# Fitting a helical minibinder to a Streptomyces protease inhibitor

The surface covered by this binder was a stretch of β-strands and neighboring loops on a probable subtilase-type protease inhibitor from Streptomyces. It offered small and aliphatic side chains, accessible backbone and several charged groups. The binder, 77 residues long, lay against it with its first two helices.

Target sequence: MRYITGGIALGAALALGGLSTTAAAGPAPEPAGARGYAPSELVLTIGYGEKAETASVQRAVTLGCSSGGVGSHPDAEAACAQLRAVGGAFDKVTKKPSDRPCTKEWNPIVVTAEGVWEGRRVAYEHTFANPCALNLGKGKVFAF

Starting binder sequence: SPPSMLAINIALRLLRGFLELGDFKTARRIIKAIARLIKDERISEEELEEVLKEARKEFKDKEEFEEFKEEVEKEYQ

The two are predicted to dock like this:
């Protein structure tokens, strides 16, 4: 398999967002905002398995958070609001403490988020031990 | 429908970006997600052809595009 390593375009500017110290400059590989394009755009998945690489993807949505919430996420506005409240820190969603007990059964479900959040590259993966743990940790973001 | 194509076009734009950066691990995850989105959104055969036409532009390597196409067509059927 061979990949293009030439010219930096939309992706390069977005990917540099994670390394960019120019807070205002990182997001703008495409025209921002005016035509429905969002500087925060994500692909989210839920899959059966331990790791994203090998999991069987069961659900997938897109989420754009530039103004309210767009994409195929069933409640995009709530998902975007939750991410804004935690500054894009996905672990604050998936690892939020809960008093509710879950079984310790190993039946893993992995969630992923890939894309750009406020001009910074996102490549997030979290594995829940089982569906009970997923239900407690999905928040609004992974509720699809 | 327009909402279905918007979702897929967002994912294709992200795919292009990560391929150009050489982040192939992320790119492969997005490819799997696009294949699932196509199934979940129940797009028409005409829309599928448009998706494949647009996706061809994201790949410089014919072999990579054929892998993408194969995965997508498998989920569509």
């Amino acid at each position: 398999m061979r990949y293009i390593t030439g010219g930096i375009a939309l992706g390069a500017a977005l990917a540099l967002g994670g390394l960019s110290t120019t807070a205002a400059a990182g997001p703008a590989p495409e025209p921002a905002g005016a035509r429905g394009y969002a500087p925060s755009e994500l692909v989210l998945t839920i899959g059966y398995g331990e790791k994203a690489e090998t999991a069987s993807v069961q659900r997938a949505v897109t989420l754009g958070c530039s103004s309210g919430g767009v994409g195929s996420h069933p409640d995009a506005e709530a998902a975007c609001a939750q991410l804004r409240a935690v500054g894009g820190a996905f672990d604050k969603v998936t690892k939020k403490p809960s008093d509710r007990p879950c079984t310790k059964e190993w039946n893993p479900i992995v969630v992923t988020a890939e894309g750009v959040w406020e001009g910074r590259r996102v490549a997030y993966e979290h594995t829940f031990a089982n569906p009970c743990a997923l239900n407690l940790g999905k928040g609004k973001v992974f509720a699809f | 429908s327009p909402p279905s194509m918007l979702a897929i076009n967002i994912a294709l734009r992200l795919l292009r970006g990560f391929l150009e950066l050489g982040d192939f691990k992320t790119a492969r995850r997005i490819i799997k997600a696009i294949a699932r989105l196509i199934k979940d959104e129940r797009i028409s055969e005409e829309e599928l052809e448009e998706v494949l036409k647009e996706a061809r532009k994201e790949f410089k390597d014919k072999e990579e595009f054929e892998e993408f196409k194969e995965e997508v067509e498998k989920e569509y059927q």

Each round applied one or two swaps to the best design so far, and every swap refers to a binder residue. All structures and changes in binding described here were computed, not measured.

## Helix 1 and the patch around target Glu41

Round 1 tried Arg13Val + Gly17Ser. Arg13 had formed a salt bridge with target Glu41, while Gly17 had no lasting contact. Computed binding stayed about level, and the starting design was kept. The binder shifted, and neither new residue engaged the target. Hydrogen bonds appeared from binder Asp40 to the backbone of target Ala60 and from binder Glu41 to target Ser72, perhaps offsetting the lost bridge.

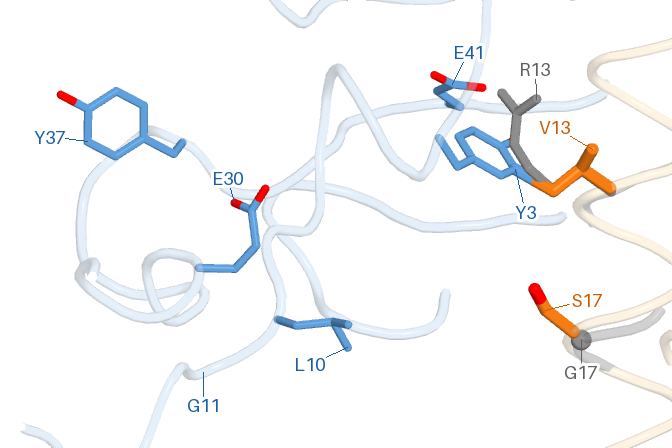
Arg13Val + Gly17Ser, with old side chains in gray, new ones in orange and target residues, including Tyr37 and Glu41, in blue. Each close-up shows one of several predicted models, with close polar atoms joined by dashes; a bond that most other predictions lack is treated as absent in the text.

Round 2 made the single swap Ile10Met, where isoleucine had rested against target Glu41. Computed binding went up, and the swap was carried forward. In a shifted pose, Met10 kept that contact and also reached target Leu63. Methionine is longer than isoleucine and unbranched, which probably let it extend farther across the strands.

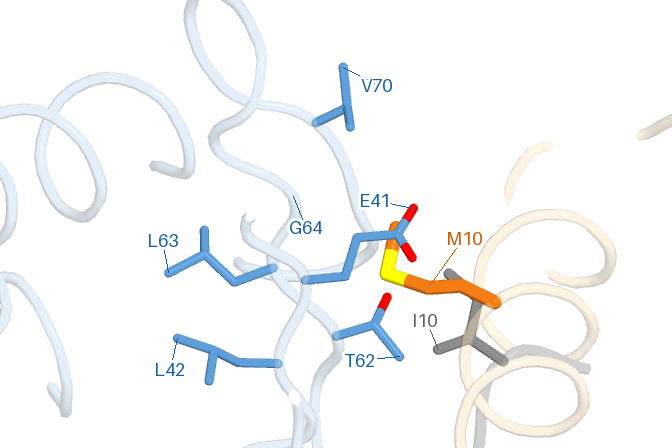
Ile10Met with target Glu41, Leu42, Thr62, Leu63 and Gly64.

In round 3, Ala7Leu + Leu14Lys replaced an alanine that touched target Thr62 and a leucine that lay on target Glu41, Leu42 and Gly115. The pair was predicted to weaken binding sharply and was dropped. As the binder moved, Leu7 added target Gly71 and Ser72, while Lys14 formed a salt bridge with target Glu41 but lost Leu42. Burying a charge may have cost more than the bridge repaid, though the extra bulk at position 7 could also have been responsible.

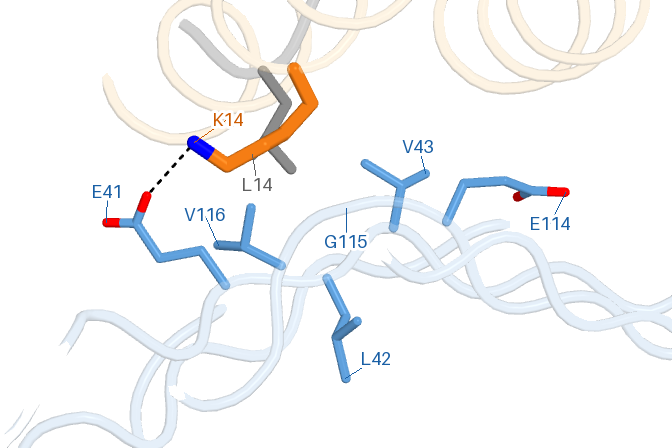
Leu14Lys with target Glu41, Leu42, Val43 and Gly115.

Round 4 combined Met10Lys + Ala11Leu. Met10 had covered target Glu41 and Leu63, and Ala11 had only grazed target Val43 and Thr62. Computed binding went far down, so neither swap was kept. Lys10 paired with target Glu41 and Leu11 met Val43, but the pose changed: binder Arg13 lost its salt bridge, and binder Leu14 left target Glu41 and Leu42. The lysine may have competed with Arg13, or the larger residue at position 11 may have levered the helix away.

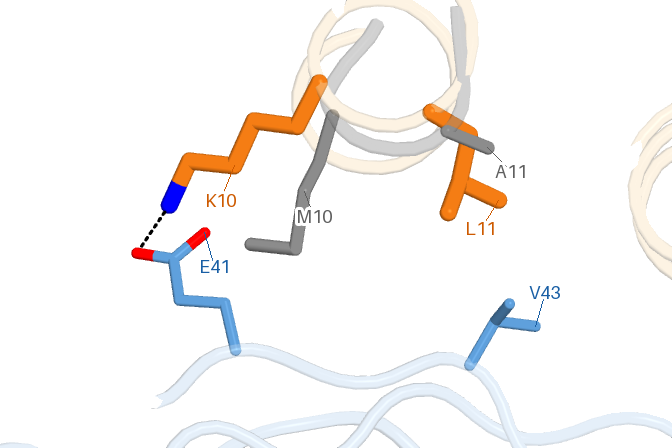
Met10Lys + Ala11Leu with target Glu41 and Val43, the old binder superimposed on the new pose.

Round 5 tested Leu14Trp alone, again replacing the leucine on target Glu41, Leu42 and Gly115. This swap was predicted to weaken binding greatly, and leucine stayed. Trp14 still touched target Glu41 and Gly115 but traded Leu42 for Val116. Its broad, rigid ring probably could not settle where the leucine had, suggesting that a hydrophobic residue here also needed the proper size.

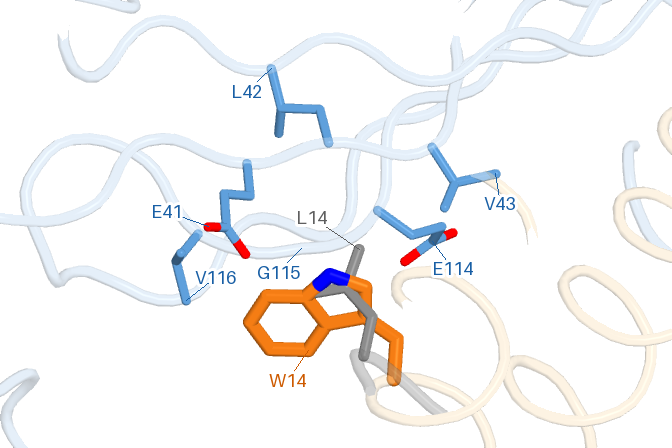
Leu14Trp with target Glu41, Leu42, Gly115 and Val116.

## Target Glu114 and the strand from Val57 to Gly64

Round 6 introduced Arg29Phe + Glu64Tyr. On helix 2, Arg29 had touched target Ala52 and formed salt bridges with target Glu114 and Glu125; binder Glu64, on helix 4, had no regular partner on the target. Computed binding fell steeply, and the pair was discarded. Phe29 lay against target Ala52, Glu53 and Glu114 in an altered pose. Losing both salt bridges was the likeliest cause, although the swaps were not tested separately.

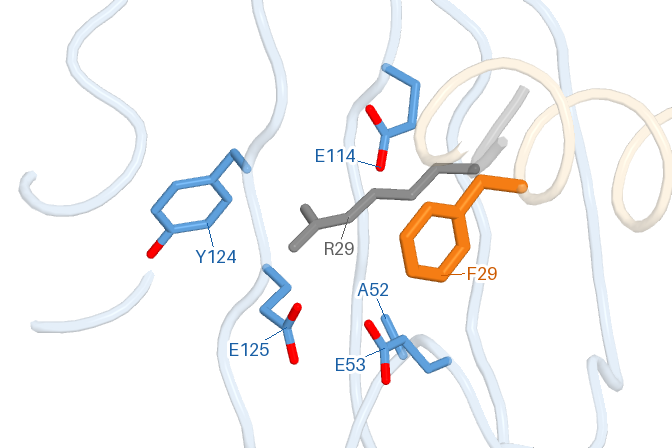
Arg29Phe with target Ala52, Glu53, Glu114 and Glu125.

Met10Tyr + Arg28Lys followed in round 7. Met10 had contacted target Glu41 and Leu63, whereas Arg28 made no consistent contact. The result was a large drop in computed binding, leaving the best design so far unchanged. The binder shifted, Tyr10 touched target Glu41 and Thr62 but not Leu63, and Lys28 remained unengaged. A stiff aromatic ring may have been unable to follow the surface as methionine did.

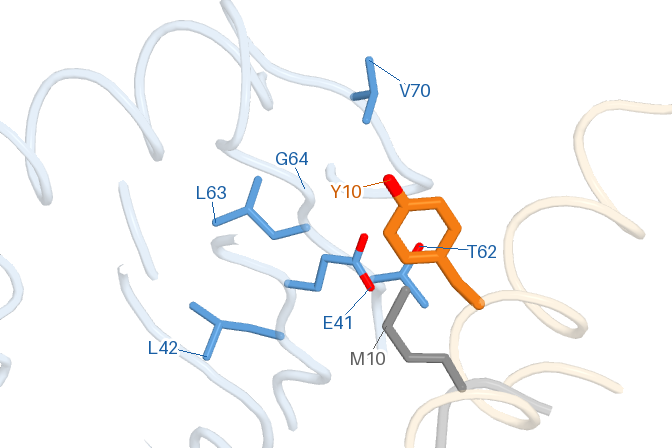
Met10Tyr with target Glu41, Thr62 and Leu63.

Round 8 placed two glutamines on helix 2 with Arg36Gln + Glu41Gln. Arg36 had stretched along target Val57, Gln58, Arg59 and Ala60, hydrogen bonding to the Gln58 backbone, while binder Glu41 had brushed target Ser72. Together the swaps were predicted to strengthen binding, and both were kept. Each glutamine preserved its predecessor's contacts, and in the adjusted pose binder Arg29 gained a hydrogen bond to the backbone of target Tyr124. Removing a positive charge beside target Arg59 may have helped, but the contacts did not single out either swap.

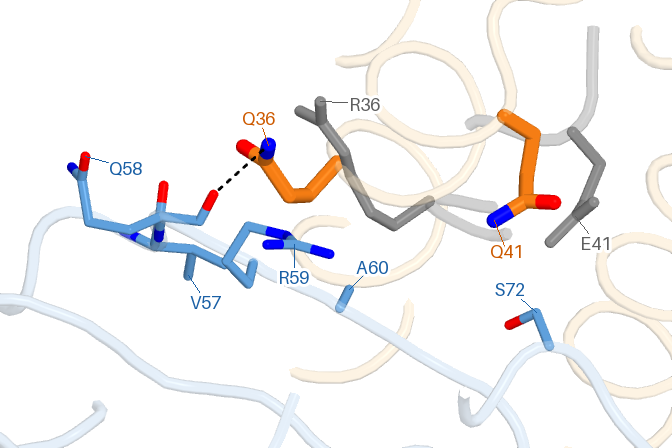
Arg36Gln + Glu41Gln with target Val57 through Ala60 and Ser72.

## Around target Gly115, Gly64 and Ala60

Round 9 returned to helix 1 with Leu14Ile + Gly17Met. Leu14 had sat on target Glu41, Leu42 and Gly115, and Gly17 had made no stable contact. Computed binding rose, making this the best design so far. Ile14 held the same partners and added target Val43, Met17 covered target Gly115 and Val116, and binder Met10 reached target Gly64. The wider nonpolar footprint plausibly outweighed losses on helix 2, where Arg29 let go of target Tyr124 and Lys32 of target Ala55 and Val57. Neither swap could be credited alone.

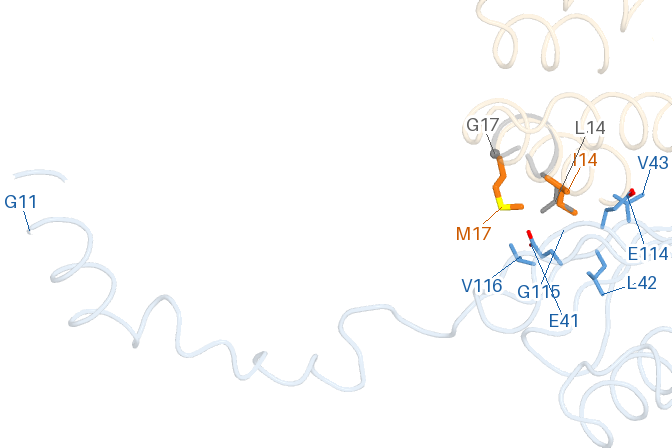
Leu14Ile + Gly17Met with target Glu41, Leu42, Val43, Gly115 and Val116.

Round 10 paired Met10Tyr + Leu37Phe. Met10 by then spanned target Glu41, Leu63 and Gly64, and Leu37 rested on target Ala60 and Val61. Computed binding went down markedly, and both swaps were set aside. Tyr10 hydrogen bonded to the backbone of target Gly64 but again exchanged Leu63 for Thr62, while Phe37 exchanged target Val61 for Ser72. Binder Ile14, Arg29 and Asp40 each lost a contact too, suggesting that one or both rings disturbed the seating of the helices.

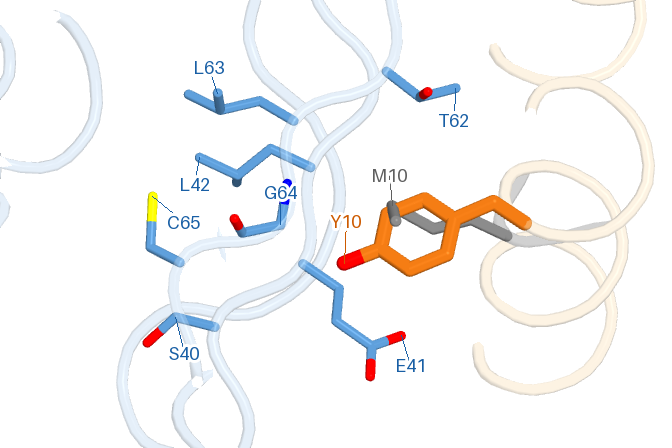
Met10Tyr with target Glu41, Thr62, Leu63 and Gly64.

In round 11, Ala33Gly trimmed a residue that had only skimmed target Val43, Thr45 and Ala60. Predicted binding hardly moved, and alanine was retained. Glycine stayed in faint contact with the same residues, while a shift brought binder Lys32 against target Val57 and the backbone of Glu53 and Ala55. Either the methyl group contributed little, or these contacts compensated for it.

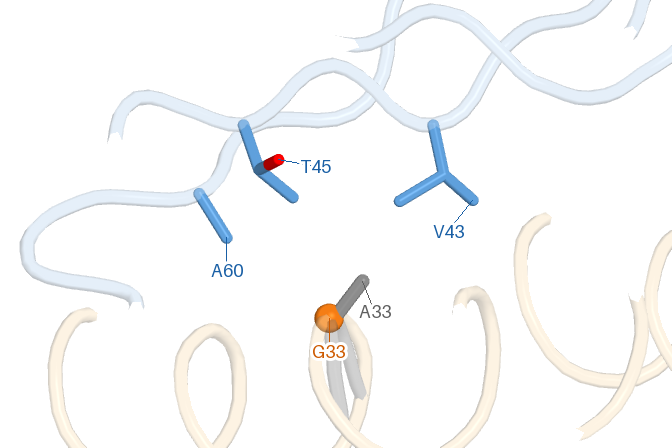
Ala33Gly with target Val43, Thr45 and Ala60, the old binder superimposed on the new pose.

## The surface from target Glu114 to Ala123

Round 12 tried Met5Leu + Ile30Val. Met5 had no persistent contact, and Ile30 had leaned on target Glu114. Computed binding was essentially unchanged, so the pair was not adopted. Leu5 remained unengaged and Val30 still reached target Glu114, so the shorter branched side chain apparently sufficed.

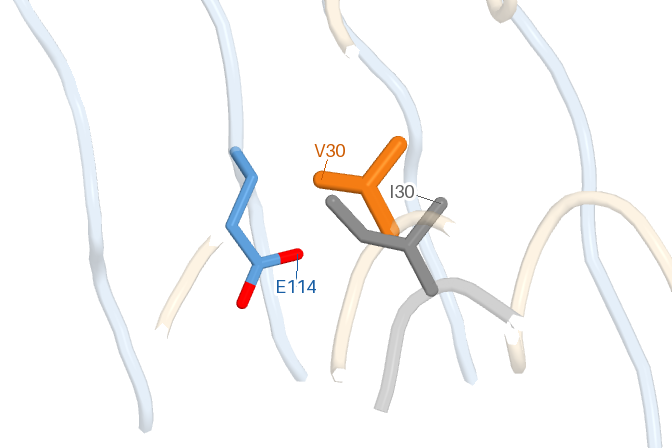
Ile30Val with target Glu114.

Thr26Met, in round 13, lengthened another residue that had touched target Glu114. It made no appreciable difference to computed binding and was not carried forward. Met26 lay on target Ala123 instead. Binder Ile30 gained target Val43 and binder Lys32 bonded to the backbone of target Ala55, but binder Phe18 lost target Gly115. These gains and losses seemed to cancel.

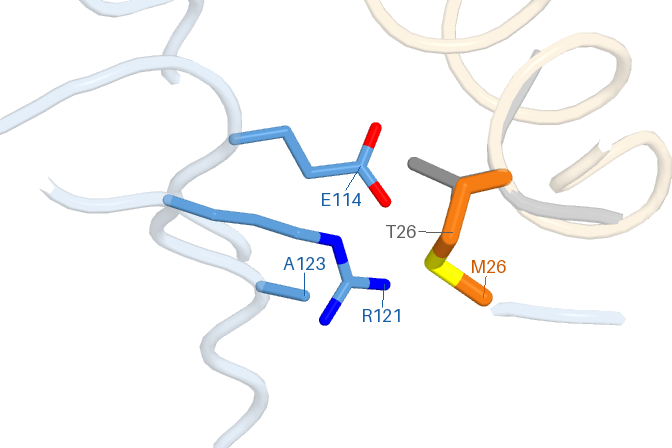
Thr26Met with target Glu114, Arg121 and Ala123.

Round 14 tested Ile14Leu + Phe18Tyr. Ile14 had contacted target Glu41, Leu42, Val43 and Gly115, and Phe18 had covered target Glu114, Gly115 and Arg121. Computed binding held roughly steady, and the best design so far stood. Leu14 kept only target Leu42 and Gly115, while Tyr18 stayed on target Arg121 and hydrogen bonded to Glu114 and the Gly115 backbone. Among other rearrangements, binder Lys25 formed a salt bridge with target Glu53. The new polar contacts may have just balanced the lost packing.

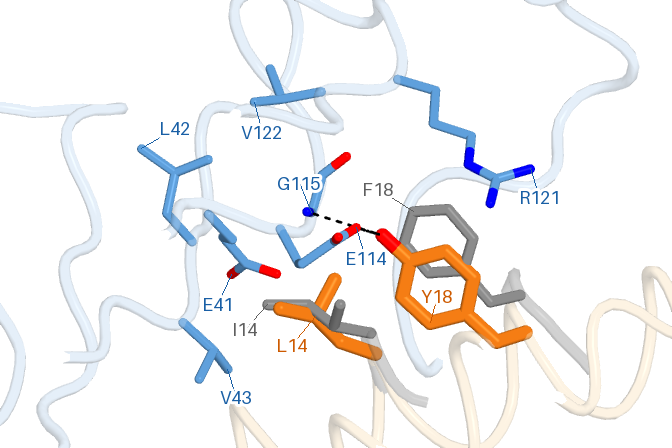
Ile14Leu + Phe18Tyr with target Leu42, Val43, Glu114, Gly115 and Arg121.

In round 15, Thr26Lys put a positive charge where threonine had met target Glu114. The swap was predicted to leave binding much the same, and threonine stayed. Lys26 touched target Glu114 and Ala123 without forming a salt bridge. Nearby, target Arg121 lost binder Phe18 and Asp23 but gained Met17, and binder Lys25 paired with target Glu53. The lysine appeared mainly to redistribute contacts.

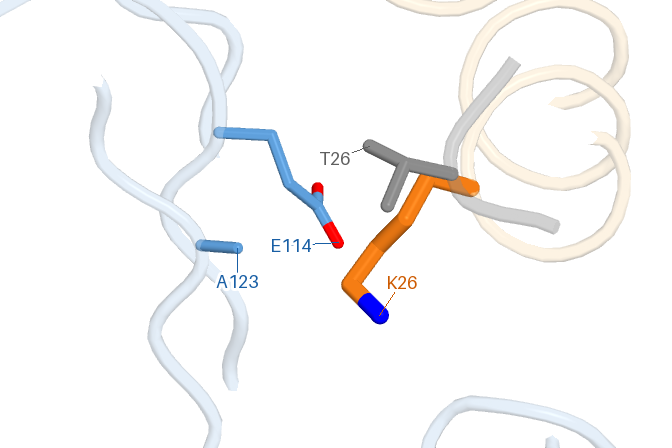
Thr26Lys with target Glu114 and Ala123.

Round 16 combined Phe18Met + Leu37Lys. Phe18 had lain across target Glu114, Gly115 and Arg121, and Leu37 against target Ala60 and Val61. Computed binding went down steeply, and the pair was rejected. The binder could not be placed reliably, so no new contacts could explain the result. Losing the aromatic ring, putting a charge on a nonpolar patch, or both may have contributed.

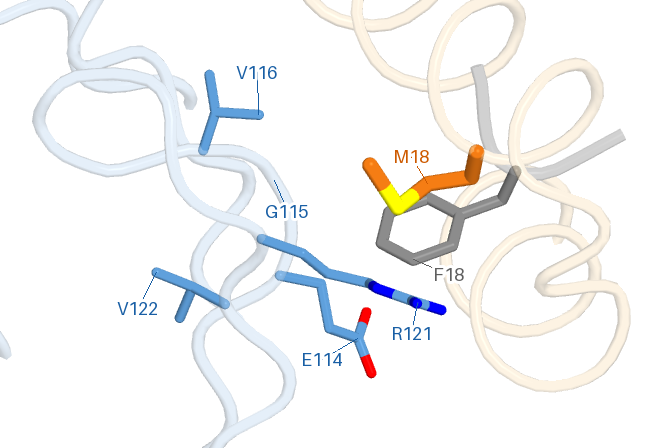
Phe18Met with target Glu114, Gly115 and Arg121.

## The whole interface

The best design overall came from round 9 and carried Ile10Met + Leu14Ile + Gly17Met + Arg36Gln + Glu41Gln. Its computed binding was far above that of the start, and its interface was predicted with confidence.

Final binder sequence: SPPSMLAINMALRILRMFLELGDFKTARRIIKAIAQLIKDQRISEEELEEVLKEARKEFKDKEEFEEFKEEVEKEYQ

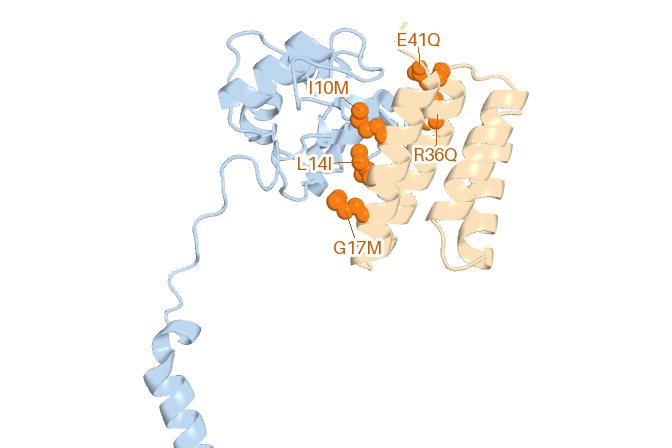
The final complex, with the target in pale blue, the binder in pale orange and side chains that differ from the start as orange spheres.

On helix 1, the predictions favored a nonpolar ridge: flexible methionine at position 10 reaching target Leu63, isoleucine or leucine at 14 over target Leu42, and phenylalanine or tyrosine at 18 against target Arg121. Methionine at 17, introduced together with Ile14, extended that ridge onto target Gly115 and Val116.

On helix 2, they favored designs with arginine at 29 beside target Glu114, leucine at 37 on target Ala60 and Val61, and glutamine at 36 along the target strand, tested only together with Gln41. Binder positions 13, 26, 30 and 33 tolerated the swaps tried.

The clearest thing to avoid was tryptophan at 14. Tyrosine at 10, lysine at 10, 14 or 37, phenylalanine at 29 or 37, and leucine at 7 or 11 were also disfavored, though only within paired swaps. Overall, the predictions favored close-fitting, medium-sized nonpolar side chains around target Glu41 over new salt bridges to it.